Mutating a nanobody against a coil containing protein

An arginine on one strand of the target, a coil containing protein from unclassified Caudoviricetes, meets the starting nanobody with both its charged side chain and its backbone. All structures and effects on binding described here are inferred by computation, not observed.

Target: MSKDYKITTNIPHFNLTRFSGGISKGVCLNITKYVSYYESHGLRLTYKEVLQLKESMINFLRNNKGSEEACYQLEKGFTLETKHVKTLITDLHIYLNDPIHK

Starting nanobody: EVQLAESGGGLVEPGGSLRLSCAASGRISGLYRMGWGRQAPGKQRELVATIGSDGDINYVDSVKGRFTISRDNAKNTVYLQMNSLKPEDTAVYYCNAIRDLSVRSFSQSWGQGTQVTVSS

Co-folded model of the target and the binder:
């Protein structure tokens, strides 16, 4: 089993982990939202997809000026409140600058 | 909703063996990986062994050579043969299933767990 590398996040019920190596090219990111102790939903993203996600979230914040009620949709059925979008952008910035990607 | 039904846990002496079983039912379309995790008292639940629908197998180092995972795809059932059990293997063992929902999104489910106790 590949060694997972947990990334600290302050978003409730979210867990970010990374995988190194394996069949996939480069390092990948799992973004997991826990629904309960027994169920979670997740995304497996390549480095490029994380870059695109960060850009998309930045554009979301620009397009929804001052609205804390808007929700960003990571995937169908997988959404974030605006305050957590700001937090996730920071978490992804740290991830993208990790030396592991060299 | 995936339903996961575990069985085979129990009390065993060090050096003993147990075989765990888990059958998946309900919403099983896209079922990609099955496996086992365990949670010892005071610790986080961690994956121990996994097996993909293509037969790809992974173990954590602490169980390699002692545990064997296998899968019956026709029955959507995963097995964990645990040999040479040690007191540190004492935990609640949870069946795990991963369903792919799209090219990059997934749903992960855990069963209710079965207790394994290794004690002299």
């Amino acid at each position: 089993m590949s060694k997972d590398y947990k990334i600290t996040t302050n978003i409730p019920h979210f867990n970010l982990t990374r995988f190194s190596g394996g069949i996939s090219k480069g390092v990948c990111l799992n973004i997991t939202k826990y629904v309960s102790y027994y169920e979670s939903h997740g995304l497996r993203l390549t480095y490029k997809e994380v870059l695109q996600l960060k850009e998309s979230m930045i554009n979301f914040l620009r397009n929804n000026k001052g609205s804390e009620e808007a929700c960003y949709q990571l995937e169908k059925g997988f959404t974030l409140e605006t305050k957590h979008v700001k937090t996730l952008i920071t978490d992804l910035h740290i991830y993208l600058n990790d030396p592991i990607h060299k | 909703e995936v339903q996961l039904a575990e069985s085979g846990g129990g009390l065993v002496e060090p050096g003993g063996s147990l075989r765990l079983s888990c059958a998946a039912s309900g919403r099983i379309s896209g079922l990609y990986r099955m496996g086992w995790g365990r949670q010892a008292p005071g610790k986080q639940r961690e994956l121990v062994a996994t097996i993909g629908s293509d037969g790809d197998i992974n173990y954590v180092d602490s169980v390699k050579g002692r545990f064997t995972i296998s899968r019956d795809n026709a029955k959507n059932t995963v097995y964990l043969q645990m040999n040479s059990l040690k007191p540190e293997d004492t935990a609640v063992y949870y069946c795990n299933a991963i369903r792919d929902l799209s090219v990059r999104s997934f749903s992960q489910s855990w069963g209710q767990g079965t207790q394994v106790t290794v004690s002299s």

Numbering runs sequentially along each chain, without an antibody scheme. The binder's CDR3 loop pairs with the target's backbone at Tyr38, Ser40, Gly42 and Arg44, while its framework touches target Tyr37 and Tyr38. Every mutation is in the binder, and each variant is compared with the parent, the best design so far.

1. Leucines replace Phe106 and Gln108 in CDR3. The phenylalanine lies against target Gly42, Leu43 and Arg44, and the glutamine hydrogen-bonds to target Ser40. By the score, the variant is far inferior, and no reliable complex is predicted. Losing the broad ring or the polar amide could unsettle the pairing, but the two effects cannot be separated.

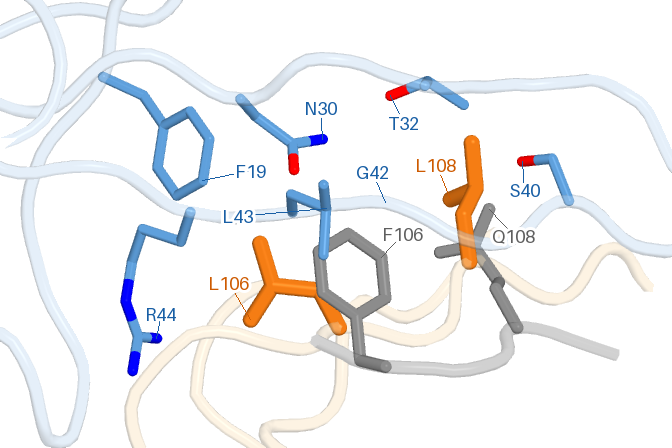
Leucines at binder positions 106 and 108 near target Ser40, Gly42, Leu43 and Arg44, with old side chains gray, new ones orange and target residues blue. The close-ups each come from a single predicted structure, whose polar contacts are dashed; the discussion ignores those that don't recur across predictions.

2. This variant has phenylalanine in place of Tyr32 in CDR1 and threonine in place of Gly52 in CDR2. Neither original residue keeps a regular contact with the target. It is superior by the score and becomes the parent. Phe32 rests against target Gly21, Gly22 and Arg44, and Thr52 against Gly22. Glycines leave a loop's backbone exposed, so either new side chain may help by covering it.

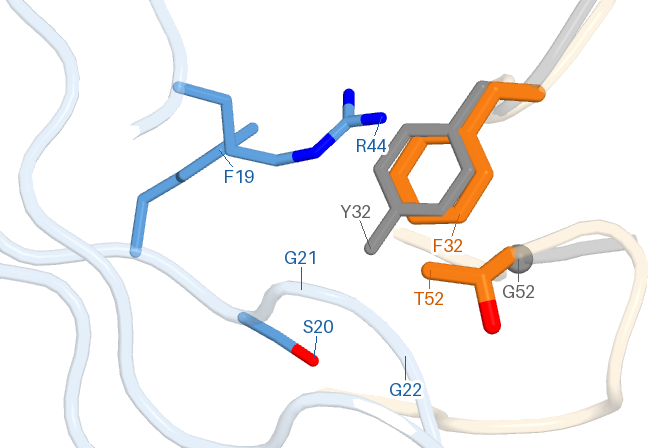
Binder Phe32 and Thr52 near target Gly21, Gly22 and Arg44, with the old binder laid onto the new pose.

3. Aspartate replaces Asn58, a CDR2 residue touching target Ser2, and arginine replaces Gln108, which bonds to target Ser40. The score rates the pair inferior. Asp58 touches target Met1, while Arg108 keeps only the backbone bond to Ser40. Binder Phe32 also loses its contacts, which may matter, though neither mutation clearly explains this.

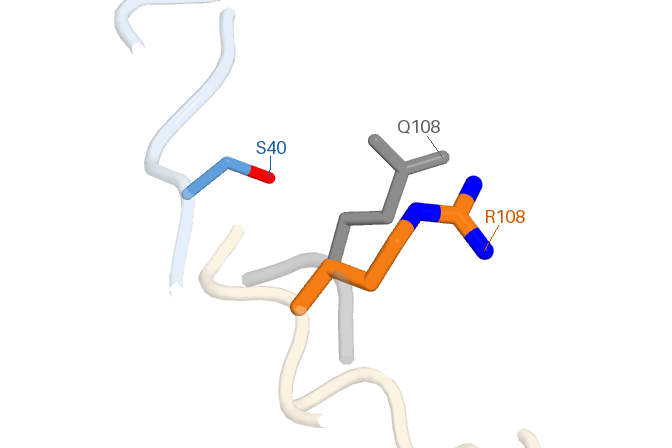
Arginine in place of binder Gln108, beside target Ser40.

4. Isoleucines replace Arg33 and Ser107, and aspartate again replaces Asn58. Arg33 forms a salt bridge with target Asp4 and touches Phe19, Ser107 grazes target Ser40 and His41, and Asn58 meets target Ser2. The combination proves superior by the score, and all three mutations are kept. Ile107 lies against target Glu39 and His41, while Ile33 only brushes Phe19. Asp58 hydrogen-bonds to the backbone of target Met1, despite the like charge of Asp4 nearby. Added packing may outweigh the lost salt bridge, but no single mutation can be credited.

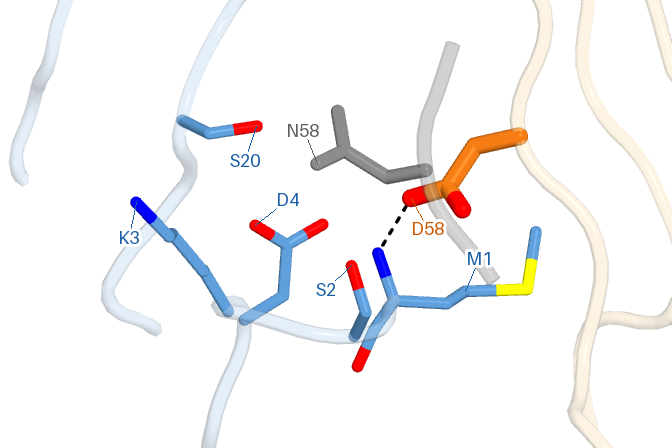
Aspartate in place of binder Asn58, near target Met1, Ser2, Lys3 and Asp4.

5. Serine replaces Asp58, which bonds to target Met1, and proline replaces Phe106, which now contacts target Asn30 and Thr32 as well as Gly42 to Arg44. The result is far inferior by the score, with no dependable placement on the target. Proline lacks both the aromatic ring and the amide hydrogen used in strand pairing, making it the likelier cause.

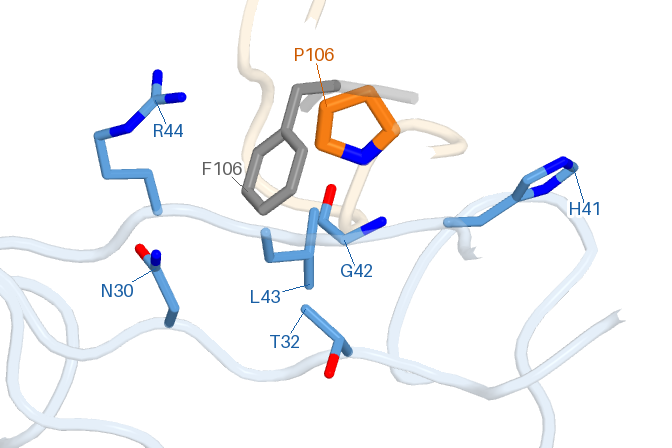
Proline at binder position 106 near target Asn30, Thr32, Gly42 and Arg44, with the variant laid onto the parent's pose.

6. Leucine takes the place of Phe106, on that same target patch, and valine that of Ile107, which lies against target Glu39 and His41. The score finds this variant far inferior, and its binding position is uncertain. Both side chains remain hydrophobic but shrink. Every variant lacking Phe106 has fared similarly, suggesting that the ring matters, although it is never changed alone.

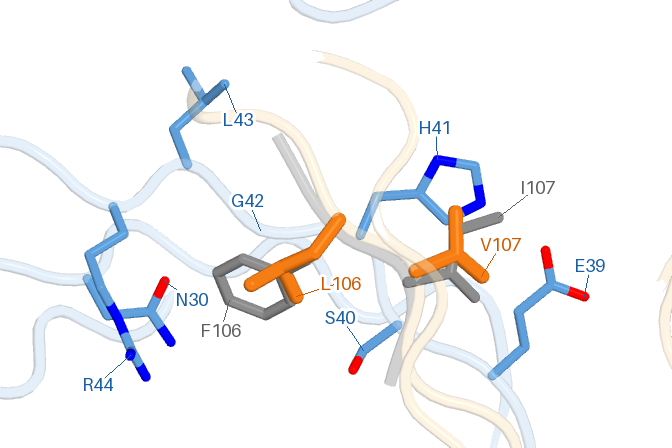
Binder Leu106 and Val107 beside target Asn30 and the stretch from Glu39 to Arg44.

7. Glutamine replaces Asp54, tyrosine replaces Asp58, and threonine replaces Ser109. The aspartates hydrogen-bond to target Ser24 and Met1, respectively, and the serine skims target Tyr38. This set is inferior by the score. Gln54 finds no lasting partner, Tyr58 only grazes target Ile23, and Thr109 behaves like the serine. Binder Leu47 and Thr50 also leave target Met1, so a weakened hold on the target's N-terminus may contribute.

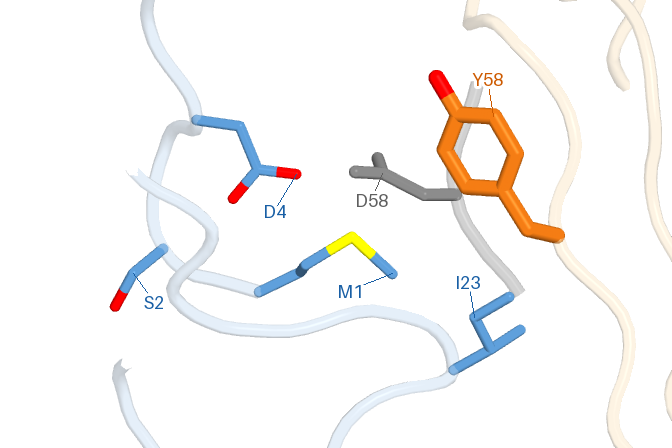
Tyrosine in place of binder Asp58, near target Met1, Ser2, Asp4 and Ile23.

8. The sole mutation is tryptophan in place of Asp58, the partner of target Met1. By the score, it is inferior. Trp58 makes no consistent contact, binder Leu47 and Thr50 again lose Met1, and binder Gln112 no longer rests against target Tyr38. A bulky ring apparently suits this spot less well than a short hydrogen-bond acceptor, even one close to the target's Asp4.

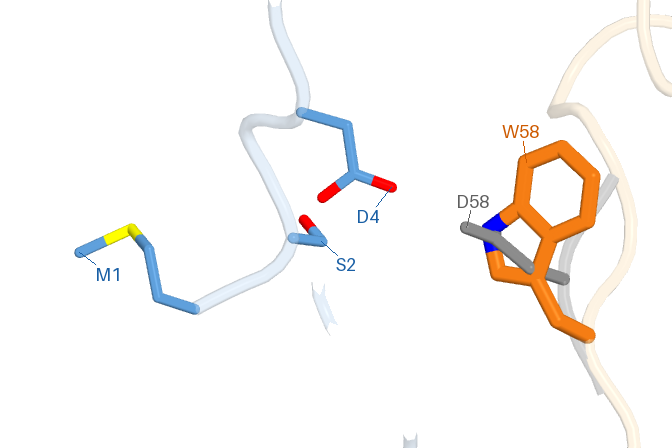
Tryptophan in place of binder Asp58, near target Met1, Ser2 and Asp4.

9. Phenylalanine replaces Asp58, at target Met1, and glutamate replaces Arg104. This CDR3 arginine pairs with the backbone of target Arg44, touches Leu45 and forms a salt bridge with Glu75. The variant is far inferior by the score and yields no trustworthy complex. Reversing the charge probably brings repulsion from target Glu75 and nearby Glu49, though the ring at position 58 may add to the cost.

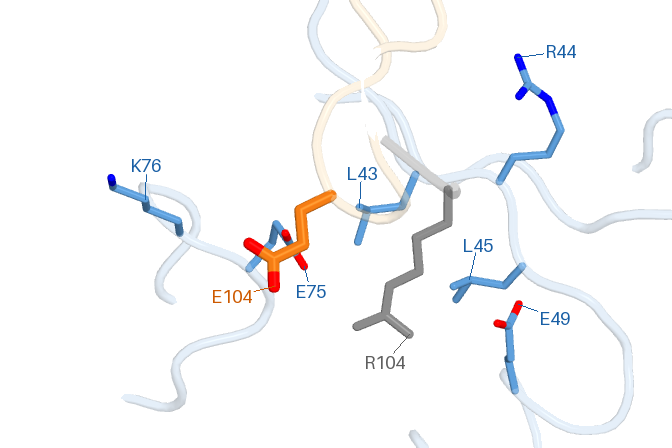
Glutamate at binder position 104 near target Arg44, Leu45, Glu49 and Glu75, with the variant laid onto the parent's pose.

10. Tyrosine returns in place of Phe32, which now touches target Lys25 and Arg44, and serine replaces Asp54, which bonds to target Ser24. The score is about level, and the parent stays. Tyr32 still meets Arg44, while Ser54 has no regular partner. Either ring seems acceptable here, and the Ser24 bond appears dispensable.

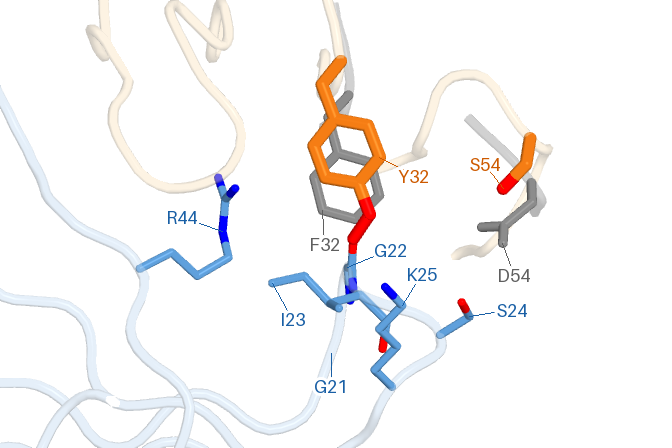
Binder Tyr32 and Ser54 near target Ser24, Lys25 and Arg44.

11. Proline replaces Ile33, which brushes target Phe19, and asparagine replaces Gln108, which pairs with the backbone of target Ser40. The score marks the variant inferior. Asn108 preserves the pairing, but Pro33 has no stable contact. Binder Phe32, Tyr94 and Phe106 lose interactions with target Arg44, Tyr37 and Asn30, respectively. Proline may distort CDR1, although the asparagine cannot be ruled out.

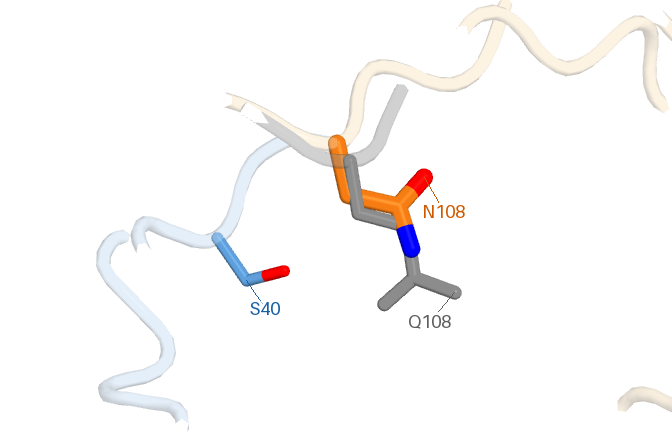
Asparagine in place of binder Gln108, beside target Ser40.

12. Aspartate replaces Ile33, threonine replaces Asp56, and lysine replaces Ser105. Ile33 lightly touches target Phe19, Asp56 rests against target Gly22, and Ser105 skims target Gly42 and Leu43. Together they are inferior by the score. Asp33 merely grazes Gly22, Thr56 loses its contact, and Lys105 approaches target Glu75 without forming a salt bridge. Binder Phe32 also leaves target Arg44, so the variant seems to shed packing without replacing it.

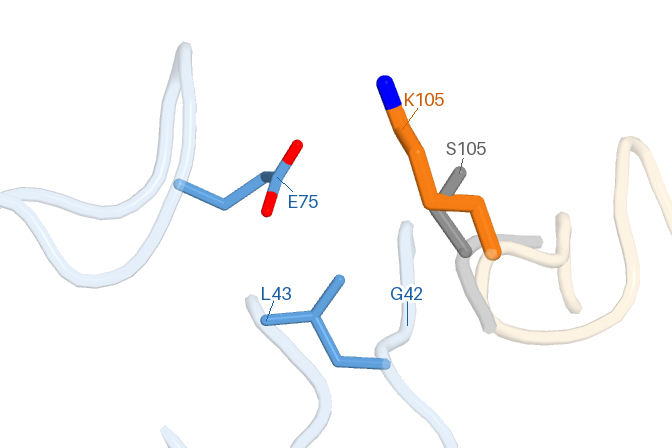
Lysine in place of binder Ser105, near target Gly42, Leu43 and Glu75.

13. This variant carries only aspartate in place of Ile98, a CDR3 residue in slight contact with target Arg44. It is superior by the score and becomes the parent. Asp98 forms a salt bridge with Arg44, which binder Asp100 already engages in the starting design. A carboxylate complements arginine's positive charge as isoleucine cannot, the likely source of the gain. Binder Asp54 and Ile57 also gain hydrogen bonds to target Ile23 and Lys3, while binder Ile107 loses target His41.

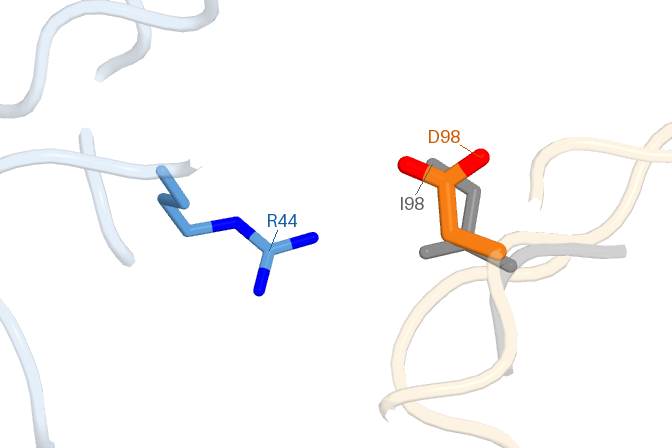
Aspartate in place of binder Ile98, beside target Arg44.

14. Leucine replaces Arg99, which has no regular target contact, and arginine replaces Gln108, which lies against target Ser40. The score is essentially unchanged, and neither mutation is kept. Leu99 also finds no partner, and Arg108 retains the backbone bond to Ser40. Binder Phe32 and Thr52 gain contacts with target Gly21 and Gly22, perhaps offsetting losses at target Phe19, Lys3 and Asp4.

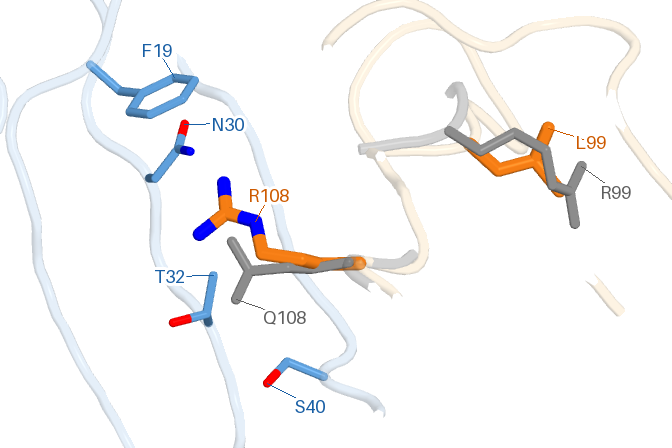
Binder Arg108 and Leu99, with target Phe19, Asn30, Thr32 and Ser40.

15. Arginine again replaces Gln108, at target Ser40, now with isoleucine in place of Leu31, a CDR1 residue without a lasting target contact. By the score this pair is superior, and both are carried forward. Neither gains a partner, so their own contacts do not explain the result. Binder Phe32 shifts from target Phe19 to Gly21 and Gly22, binder Leu47 reaches Phe19, and bonds to target Lys3 disappear. The benefit may be indirect.

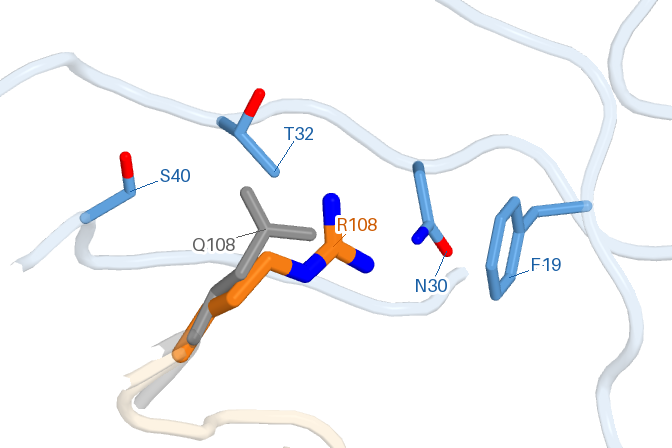
Arginine in place of binder Gln108, with target Phe19, Asn30, Thr32 and Ser40.

16. Glutamine replaces Ile33, now seated against target Phe19, and leucine replaces Tyr59, a CDR2 residue paired with the backbone of target Met1. The outcome is far inferior by the score. Gln33 only skims target Phe19 and Ser20, and Leu59 grazes target Met1 and Ser2 without the backbone bond. Either the lost hydrophobic contact or the lost pairing could be responsible.

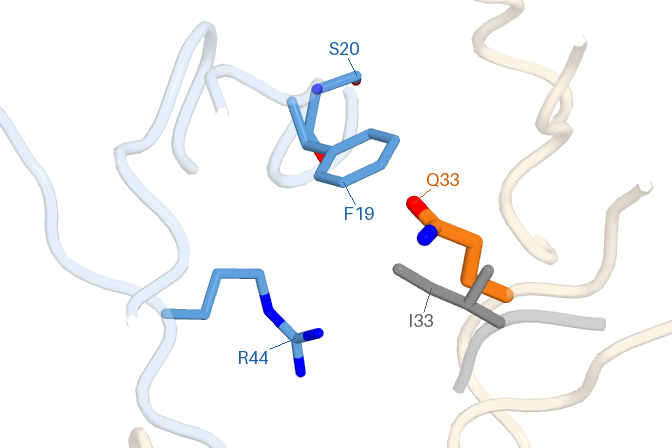
Glutamine in place of binder Ile33, near target Phe19, Ser20 and Arg44.

The best design is variant 15, far superior to the start by the score and with a confidently predicted interface. Its mutations are Ile31, Phe32, Ile33, Thr52, Asp58, Asp98, Ile107 and Arg108.

Final nanobody: EVQLAESGGGLVEPGGSLRLSCAASGRISGIFIMGWGRQAPGKQRELVATITSDGDIDYVDSVKGRFTISRDNAKNTVYLQMNSLKPEDTAVYYCNADRDLSVRSFIRSWGQGTQVTVSS

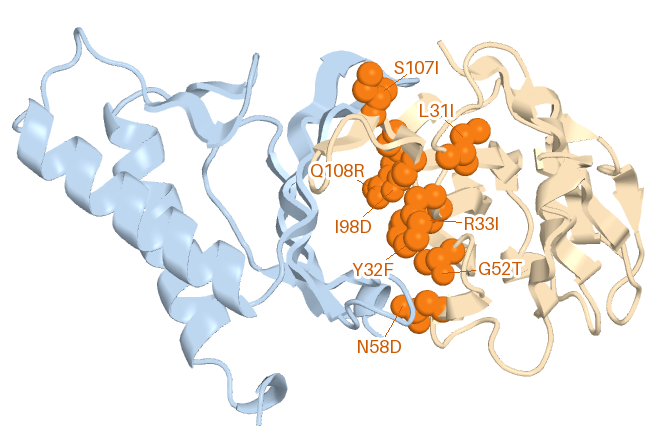
The final complex, with the target pale blue, the binder pale orange and side chains that differ from the start as orange spheres.

Against this target, the predictions favor a CDR3 that pairs with the backbone from Tyr38 to Arg44 and matches the charges alongside. That means acidic side chains at binder positions 98 and 100 for target Arg44, arginine at 104 for target Glu75, phenylalanine at 106 over target Asn30, Thr32 and Gly42 to Arg44, and isoleucine at 107 against target Glu39 and His41. Position 108 keeps its backbone bond with glutamine, asparagine or arginine.

Beyond CDR3, they favor an aromatic ring at binder position 32 near the target's glycine loop and Arg44, isoleucine at 33 against target Phe19, and Tyr59 paired with target Met1. Binder Gln39, Arg45, Tyr94, Trp110 and Gln112 hold the target's Tyr37 and Tyr38. The predictions discourage bulky rings at binder position 58 and, on the evidence of combined mutations only, a smaller side chain at 106, a negative charge at 104, and proline or polar replacements for Ile33.